Engineer: How does a nanobody grip a site where greasy helix side chains sit beside polar and charged loops? Our target is acyl carrier protein: MTNLEKYNRAFTTILGVAEEDLPGLKYRGIQKWDSIAHMDLMNEMEELFLVHLSTLDVLNFSSYEKGMDILEAYGCPIREKA

The starting nanobody is: EVQLVESGGGVVQPGGSLRLSCAASGFTVSNYLMSWVRQAPGKGPEWVSAIIGKEGYIYYADSVKGRFTISRDNSKNTLYLQMNSLRPEDTALYYCAKDLLPALIEDLEISSQGTLVTVSS

Predicted starting complex, target first:
Amino acid sequence: MTNLEKYNRAFTTILGVAEEDLPGLKYRGIQKWDSIAHMDLMNEMEELFLVHLSTLDVLNFSSYEKGMDILEAYGCPIREKA
Amino acid sequence: EVQLVESGGGVVQPGGSLRLSCAASGFTVSNYLMSWVRQAPGKGPEWVSAIIGKEGYIYYADSVKGRFTISRDNSKNTLYLQMNSLRPEDTALYYCAKDLLPALIEDLEISSQGTLVTVSS
Repeated sequence: MTNLEKYNRAFTTILGVAEEDLPGLKYRGIQKWDSIAHMDLMNEMEELFLVHLSTLDVLNFSSYEKGMDILEAYGCPIREKA
Repeated sequence: EVQLVESGGGVVQPGGSLRLSCAASGFTVSNYLMSWVRQAPGKGPEWVSAIIGKEGYIYYADSVKGRFTISRDNSKNTLYLQMNSLRPEDTALYYCAKDLLPALIEDLEISSQGTLVTVSS
């Protein structure tokens, strides 16, 4: 699986959303993305990409696009072909 | 029904201390991201501190680091803010919030009365 596919699957599995709904999706933009689901999502990102997200990174992971920016800063290209 | 009730505010001199409480019902405080937010007269809301999830990761705004301490008591389902070395600029109405990321403070809907802290000579 590509990094983008892994990233998208974490969202669709944990939040129960379709891939076409991911662009522009924000924390609390749907009821299922609350702080419990957020921590599940953060744990999954750490497992998939073998990173340790800081508390500040967790707090800043506020949308689908912002999450890609954060992981890319850790050296995990999401939007680019692996 | 989710309810948050703040208490512990009052009038205090500069350099003083107060401990704010936020009693929660309808959910378990330790499972969620919980925040303290304040709003000074004539200003927008300002995020102050958060405690996150069961592991209890903590973050503070730069303006309060070293002076304020967030904590919680799971047996009372209550969030606390210990405020030390208070300054006049800390004067505000203080609220607790569930599920608030600081980056989204502009989207905050306040559903509680808050507790007023006034720091003056």

Analyst: It has to cover the hydrocarbon while finding partners for any polar groups it takes out of water. All structures and outcomes here are computed, not measured in an assay. Mutations are always in the binder, and numbering is sequential rather than by an antibody scheme. Each trial is compared with the incumbent, the best design so far.

Engineer: With aspartate 99 to methionine, is binding tightened or loosened?

Analyst: Greatly loosened, the prediction says. Binder Asp99 hydrogen-bonds to the side chain and backbone of target Ser35, and through its own backbone to target Tyr27. Methionine gives no reliable pose, probably because it lacks the carboxylate.

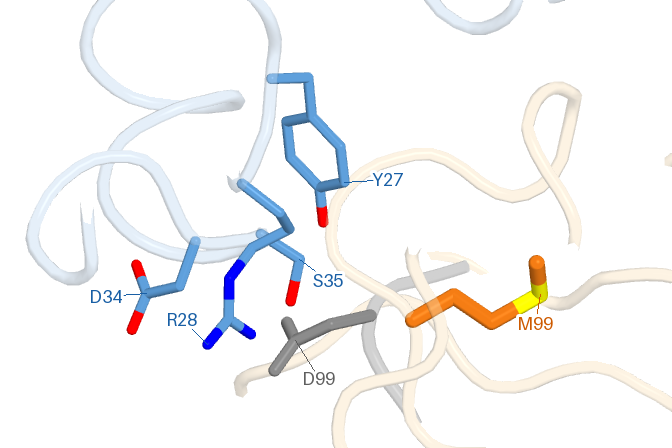
Aspartate 99 to methionine overlaid on the earlier pose, with the old side chain gray, the new orange, and target Tyr27, Arg28, Asp34 and Ser35 blue. The close-ups each come from a single predicted structure, whose polar contacts are dashed; the text follows the consensus of the predictions, so the two can differ.

Engineer: Is binding preserved with glutamate 106 to glycine?

Analyst: Yes, predicted binding is essentially preserved. Neither residue holds a steady target contact. Binder Asp99 gains a hydrogen bond to target Tyr27, but the incumbent stays.

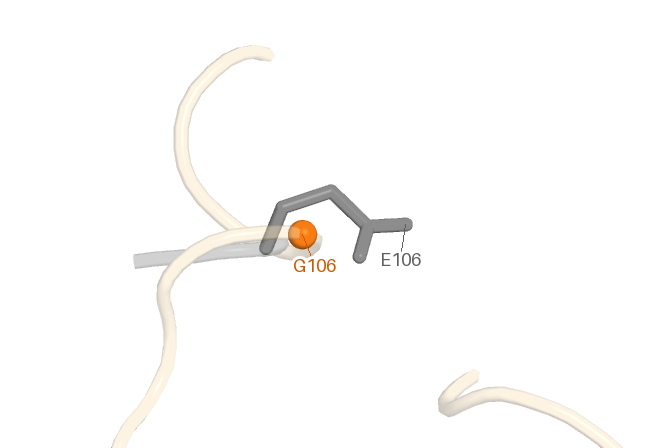
Glutamate 106 to glycine, with no target residue close enough to draw.

Engineer: Is aspartate 99 to tyrosine bad news?

Analyst: Yes, predicted binding suffers badly, and no convincing complex forms. Tyrosine can hydrogen-bond, but apparently cannot replace a compact carboxylate at target Ser35.

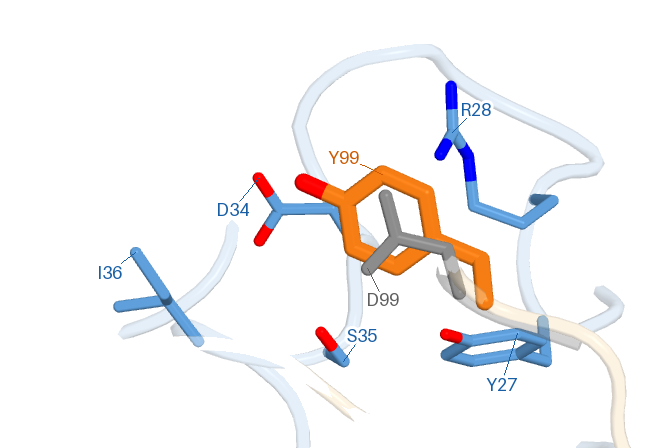
Aspartate 99 to tyrosine overlaid on the earlier pose, near target Tyr27 and Ser35.

Engineer: Classify alanine 103 to serine: enhancing, neutral or detrimental?

Analyst: Neutral, as modelled, so it is not kept. Both residues merely graze target Ser62.

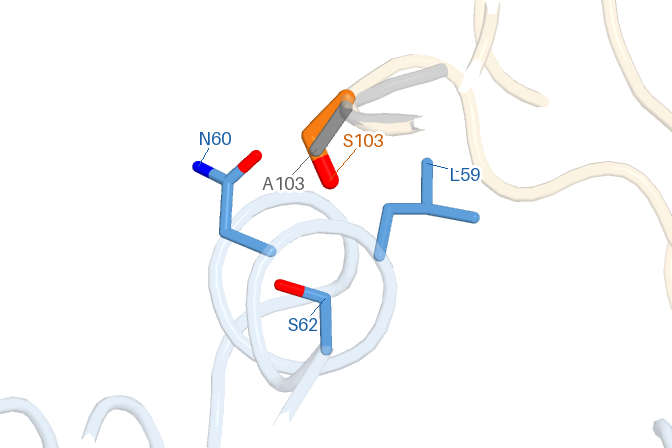
Alanine 103 to serine, near target Leu59, Asn60 and Ser62.

Engineer: Should I expect leucine 33 to methionine, proline 102 to glycine and leucine 104 to phenylalanine together to change binding?

Analyst: Expect a change for the worse. The original residues meet target Ser35, Leu59 and Tyr27 respectively, while the variant's placement is uncertain. Glycine may slacken the loop, but no single mutation can be blamed.

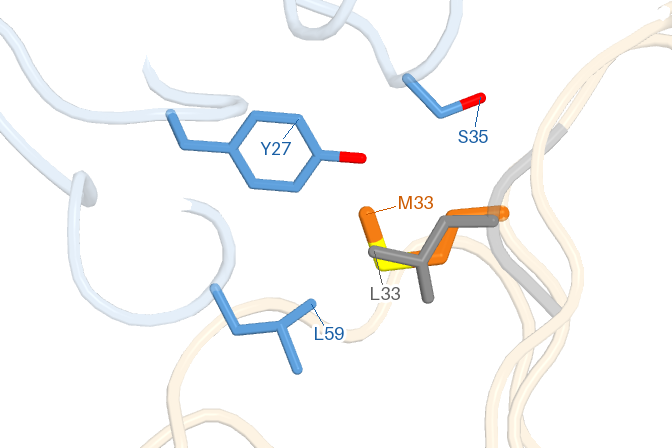
Leucine 33 to methionine, near target Tyr27, Ser35 and Leu59.

Engineer: Would tyrosine 32 to arginine, leucine 33 to aspartate and tyrosine 57 to aspartate improve on the incumbent?

Analyst: No, a large predicted setback, without a dependable pose. Binder Tyr32 rests on target Ile36, binder Leu33 bonds through its backbone to target Ser35, and binder Tyr57 skims target Thr55. Partly burying three new charges may be costly.

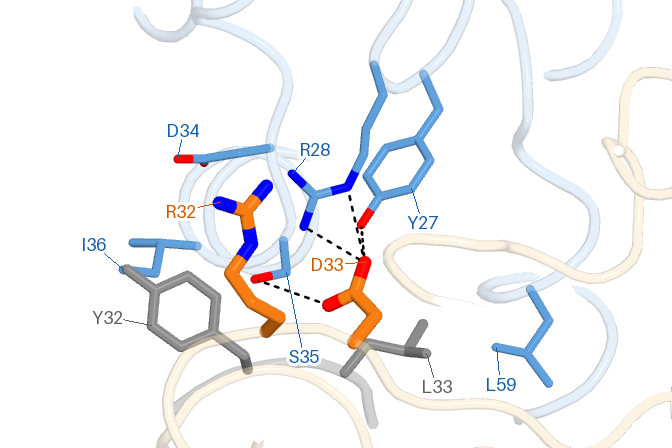
Leucine 33 to aspartate and tyrosine 32 to arginine, near target Asp34, Ser35 and Ile36.

Engineer: Do tyrosine 59 to aspartate, leucine 101 to tyrosine and alanine 103 to valine tighten or loosen binding?

Analyst: They loosen it sharply in the prediction, leaving the pose unresolved. Binder Tyr59 covers target Leu56 and Leu59, and binder Leu101 nestles among target Tyr27, His38, Leu59 and Ser62. Either a charge beside leucines or a crowded pocket could be responsible.

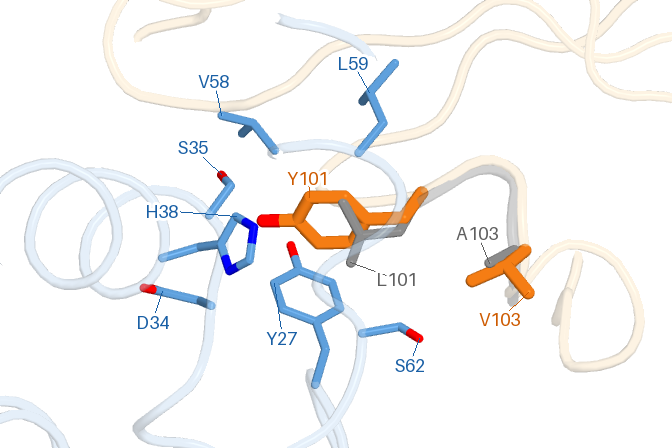
Leucine 101 to tyrosine and alanine 103 to valine overlaid on the earlier pose, near target Tyr27, His38 and Ser62.

Engineer: Is binding preserved with leucine 33 to lysine?

Analyst: No, predicted binding is much reduced, with no trustworthy pose. Lysine could offer the same backbone bond to target Ser35, so I suspect its charge is poorly accommodated.

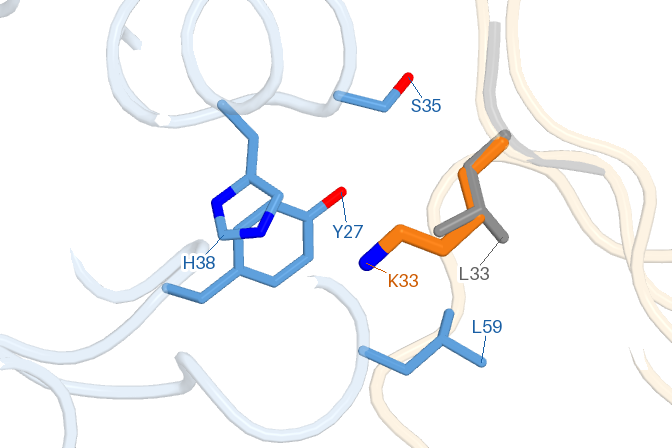
Leucine 33 to lysine overlaid on the earlier pose, near target Ser35, His38 and Leu59.

Engineer: Is isoleucine 52 to methionine bad news?

Analyst: No, the prediction is neutral, and the starting design stays. Both residues touch target Met39. Methionine trades target Leu59 for Val58 while binder Leu33 picks up that leucine, seemingly an even hydrophobic exchange.

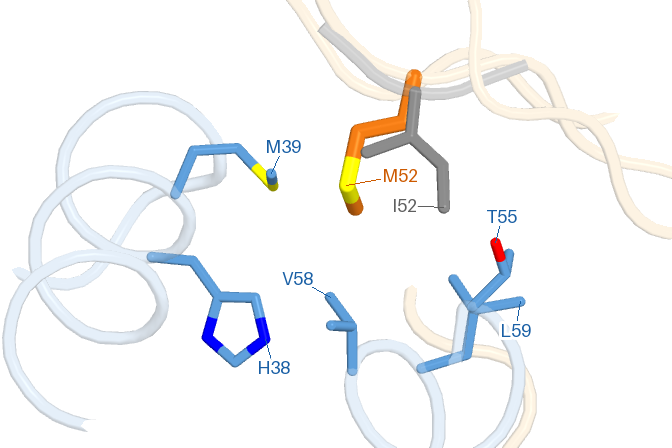
Isoleucine 52 to methionine, near target Met39, Val58 and Leu59.

Engineer: How would you classify tyrosine 32 to arginine alone?

Analyst: Enhancing, as computed, and it becomes the incumbent. Arginine still lies against target Ile36 and adds a salt bridge to target Asp34, the likely source of the gain. Binder Asp99 also settles against target Ser35. The earlier triple containing this arginine probably suffers from one or both aspartates.

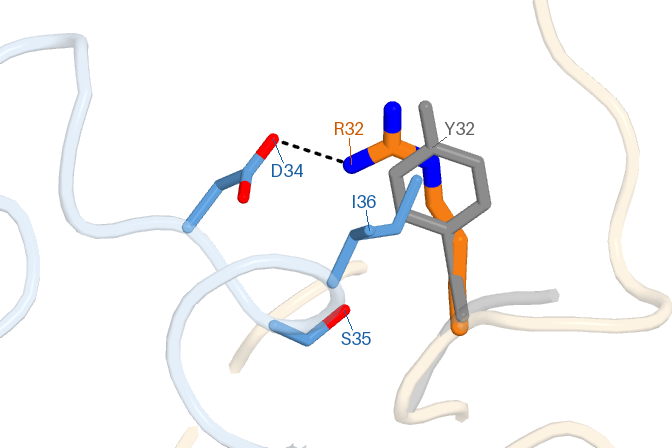
Tyrosine 32 to arginine, near target Asp34, Ser35 and Ile36.

Engineer: Should I expect tyrosine 57 to alanine with leucine 101 to methionine to change binding?

Analyst: Expect a change for the better, and both carry forward. Alanine only brushes target Thr55, where tyrosine makes fuller contact. Methionine keeps target Tyr27 and Ser62, gives up Leu59 and reaches His38 and Phe61. Binder Asp99 shifts its packing from target Ser35 to Arg28. A flexible chain may suit the pocket, but either mutation could supply the gain.

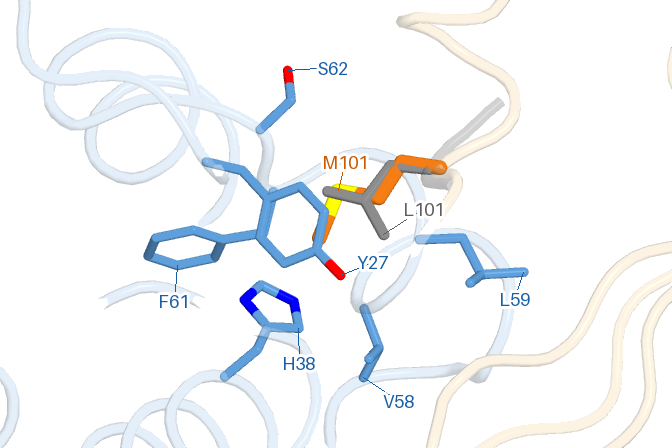
Leucine 101 to methionine, near target Tyr27, His38, Phe61 and Ser62.

Engineer: Would changing arginine 32 to tyrosine improve on this incumbent?

Analyst: No, a large predicted setback. Contact with target Ile36 survives but the bridge to target Asp34 goes, which again suggests the charge pair matters.

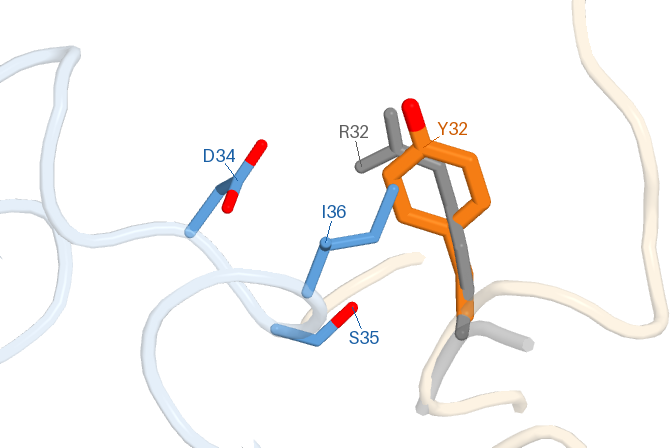
Arginine 32 to tyrosine, near target Asp34, Ser35 and Ile36.

Engineer: With asparagine 31 to tryptophan, lysine 98 to aspartate and alanine 103 to histidine, is binding tightened or loosened?

Analyst: Greatly loosened, as modelled, with no credible pose. Binder Asn31 touches target Ile36, and binder Ala103 grazes target Asn60 and Ser62. Binder Lys98 sits near target Arg28, so reversing its charge looks attractive, but added bulk or a disturbed loop may outweigh any benefit.

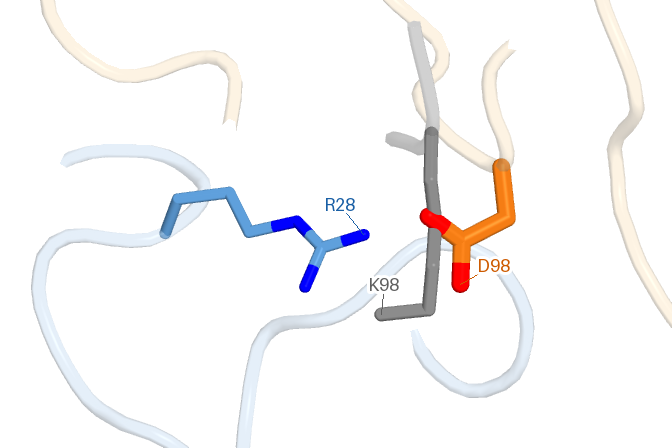
Lysine 98 to aspartate, near target Arg28.

Engineer: Is binding preserved with arginine 32 to tyrosine plus methionine 101 to leucine?

Analyst: No, predicted binding is reduced. The bridge to target Asp34 disappears, and leucine exchanges target His38 and Phe61 for Leu59. The loss is smaller than with the tyrosine alone, which cautions against assuming methionine beats leucine.

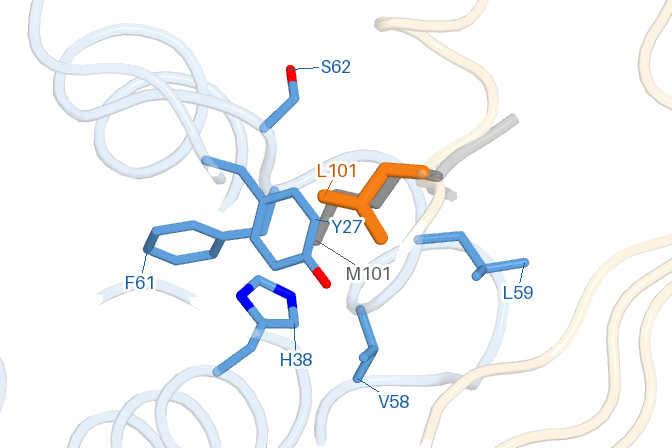
Methionine 101 to leucine, near target His38, Leu59 and Phe61.

Engineer: Is methionine 101 to tyrosine bad news?

Analyst: Yes, predicted binding suffers heavily, and the binder cannot be placed reliably. The pocket lined by target Tyr27, His38, Phe61 and Ser62 probably cannot take a rigid ring with a polar tip.

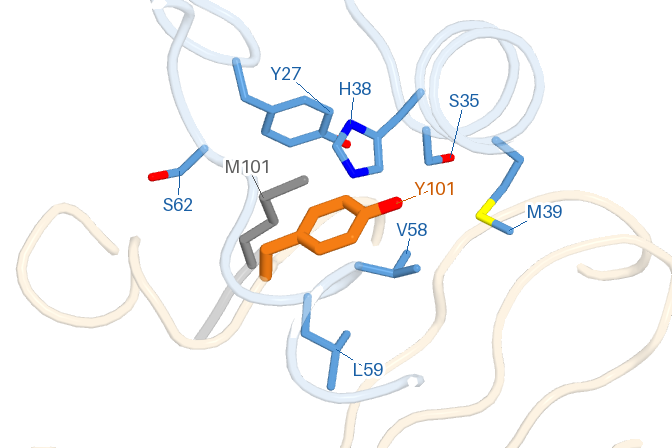
Methionine 101 to tyrosine overlaid on the earlier pose, near target Tyr27, His38 and Ser62.

Engineer: Is proline 102 to methionine enhancing, neutral or detrimental?

Analyst: Detrimental, in the prediction. Methionine keeps target Leu59 and adds Leu56, while binder Met101 trades target Phe61 for Leu59. These contacts don't readily explain the loss, though proline's rigidity may matter.

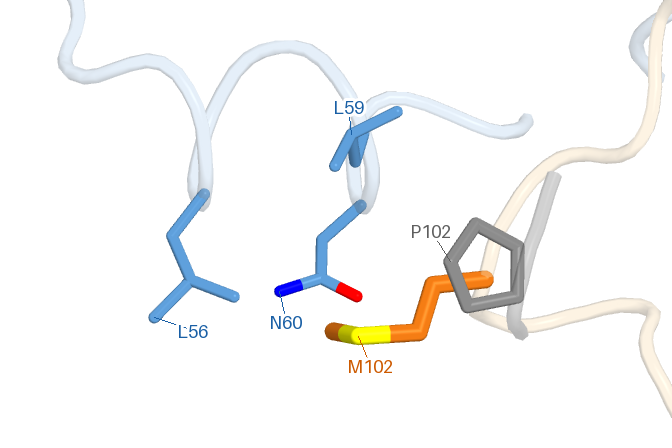
Proline 102 to methionine, near target Leu56, Leu59 and Asn60.

Engineer: Would isoleucine 58 to arginine, tyrosine 59 to lysine and leucine 104 to phenylalanine improve on the incumbent?

Analyst: Yes, a predicted improvement, and all three are kept. Their partners are unchanged: position 58 skims target Thr55, position 59 lies across target Leu56 and Leu59, and position 104 meets target Tyr27 and Ser62. Binder Asn31 and Pro102 actually lose packing, so the contacts neither explain the gain nor single out a mutation.

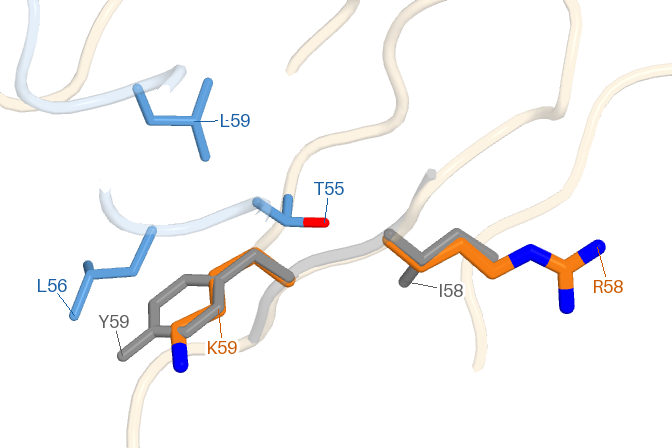
Tyrosine 59 to lysine and isoleucine 58 to arginine, near target Thr55, Leu56 and Leu59.

Engineer: Which design is best overall?

Analyst: This incumbent, which adds Arg32, Ala57, Arg58, Lys59, Met101 and Phe104 to the starting binder. It is predicted to bind far better, with a confidently modelled interface: EVQLVESGGGVVQPGGSLRLSCAASGFTVSNRLMSWVRQAPGKGPEWVSAIIGKEGARKYADSVKGRFTISRDNSKNTLYLQMNSLRPEDTALYYCAKDLMPAFIEDLEISSQGTLVTVSS

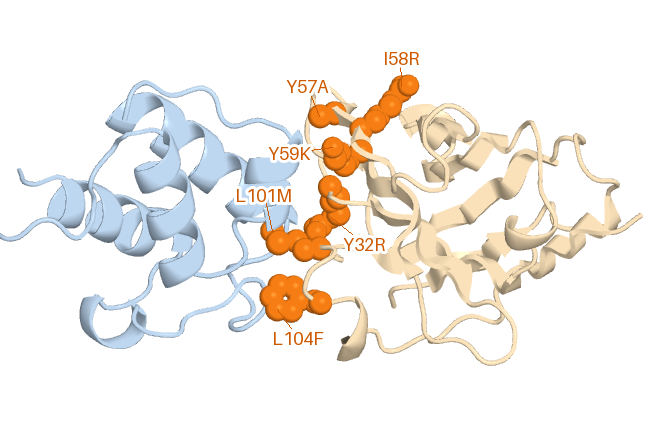
The final complex, with the target pale blue, the binder pale orange and side chains that differ from the start as orange spheres.

Engineer: So what does this target want from a binder?

Analyst: The predictions favor two charged anchors. Binder Asp99 hydrogen-bonds to target Ser35 and Tyr27 and, in the final design, pairs with target Arg28. Binder Arg32 bridges to target Asp34 while covering target Ile36.

Around them, they favor hydrophobic binder residues: leucine at 33, isoleucine or methionine at 52 against target Met39, methionine or leucine at 101 beside target Tyr27 and His38, and phenylalanine or leucine at 104. Binder position 59 appears to need enough hydrocarbon to cover target Leu56 and Leu59, as tyrosine and lysine both provide.

They favor keeping binder Pro102, and argue against replacing binder Asp99, placing a charge at 33 or putting tyrosine at 101.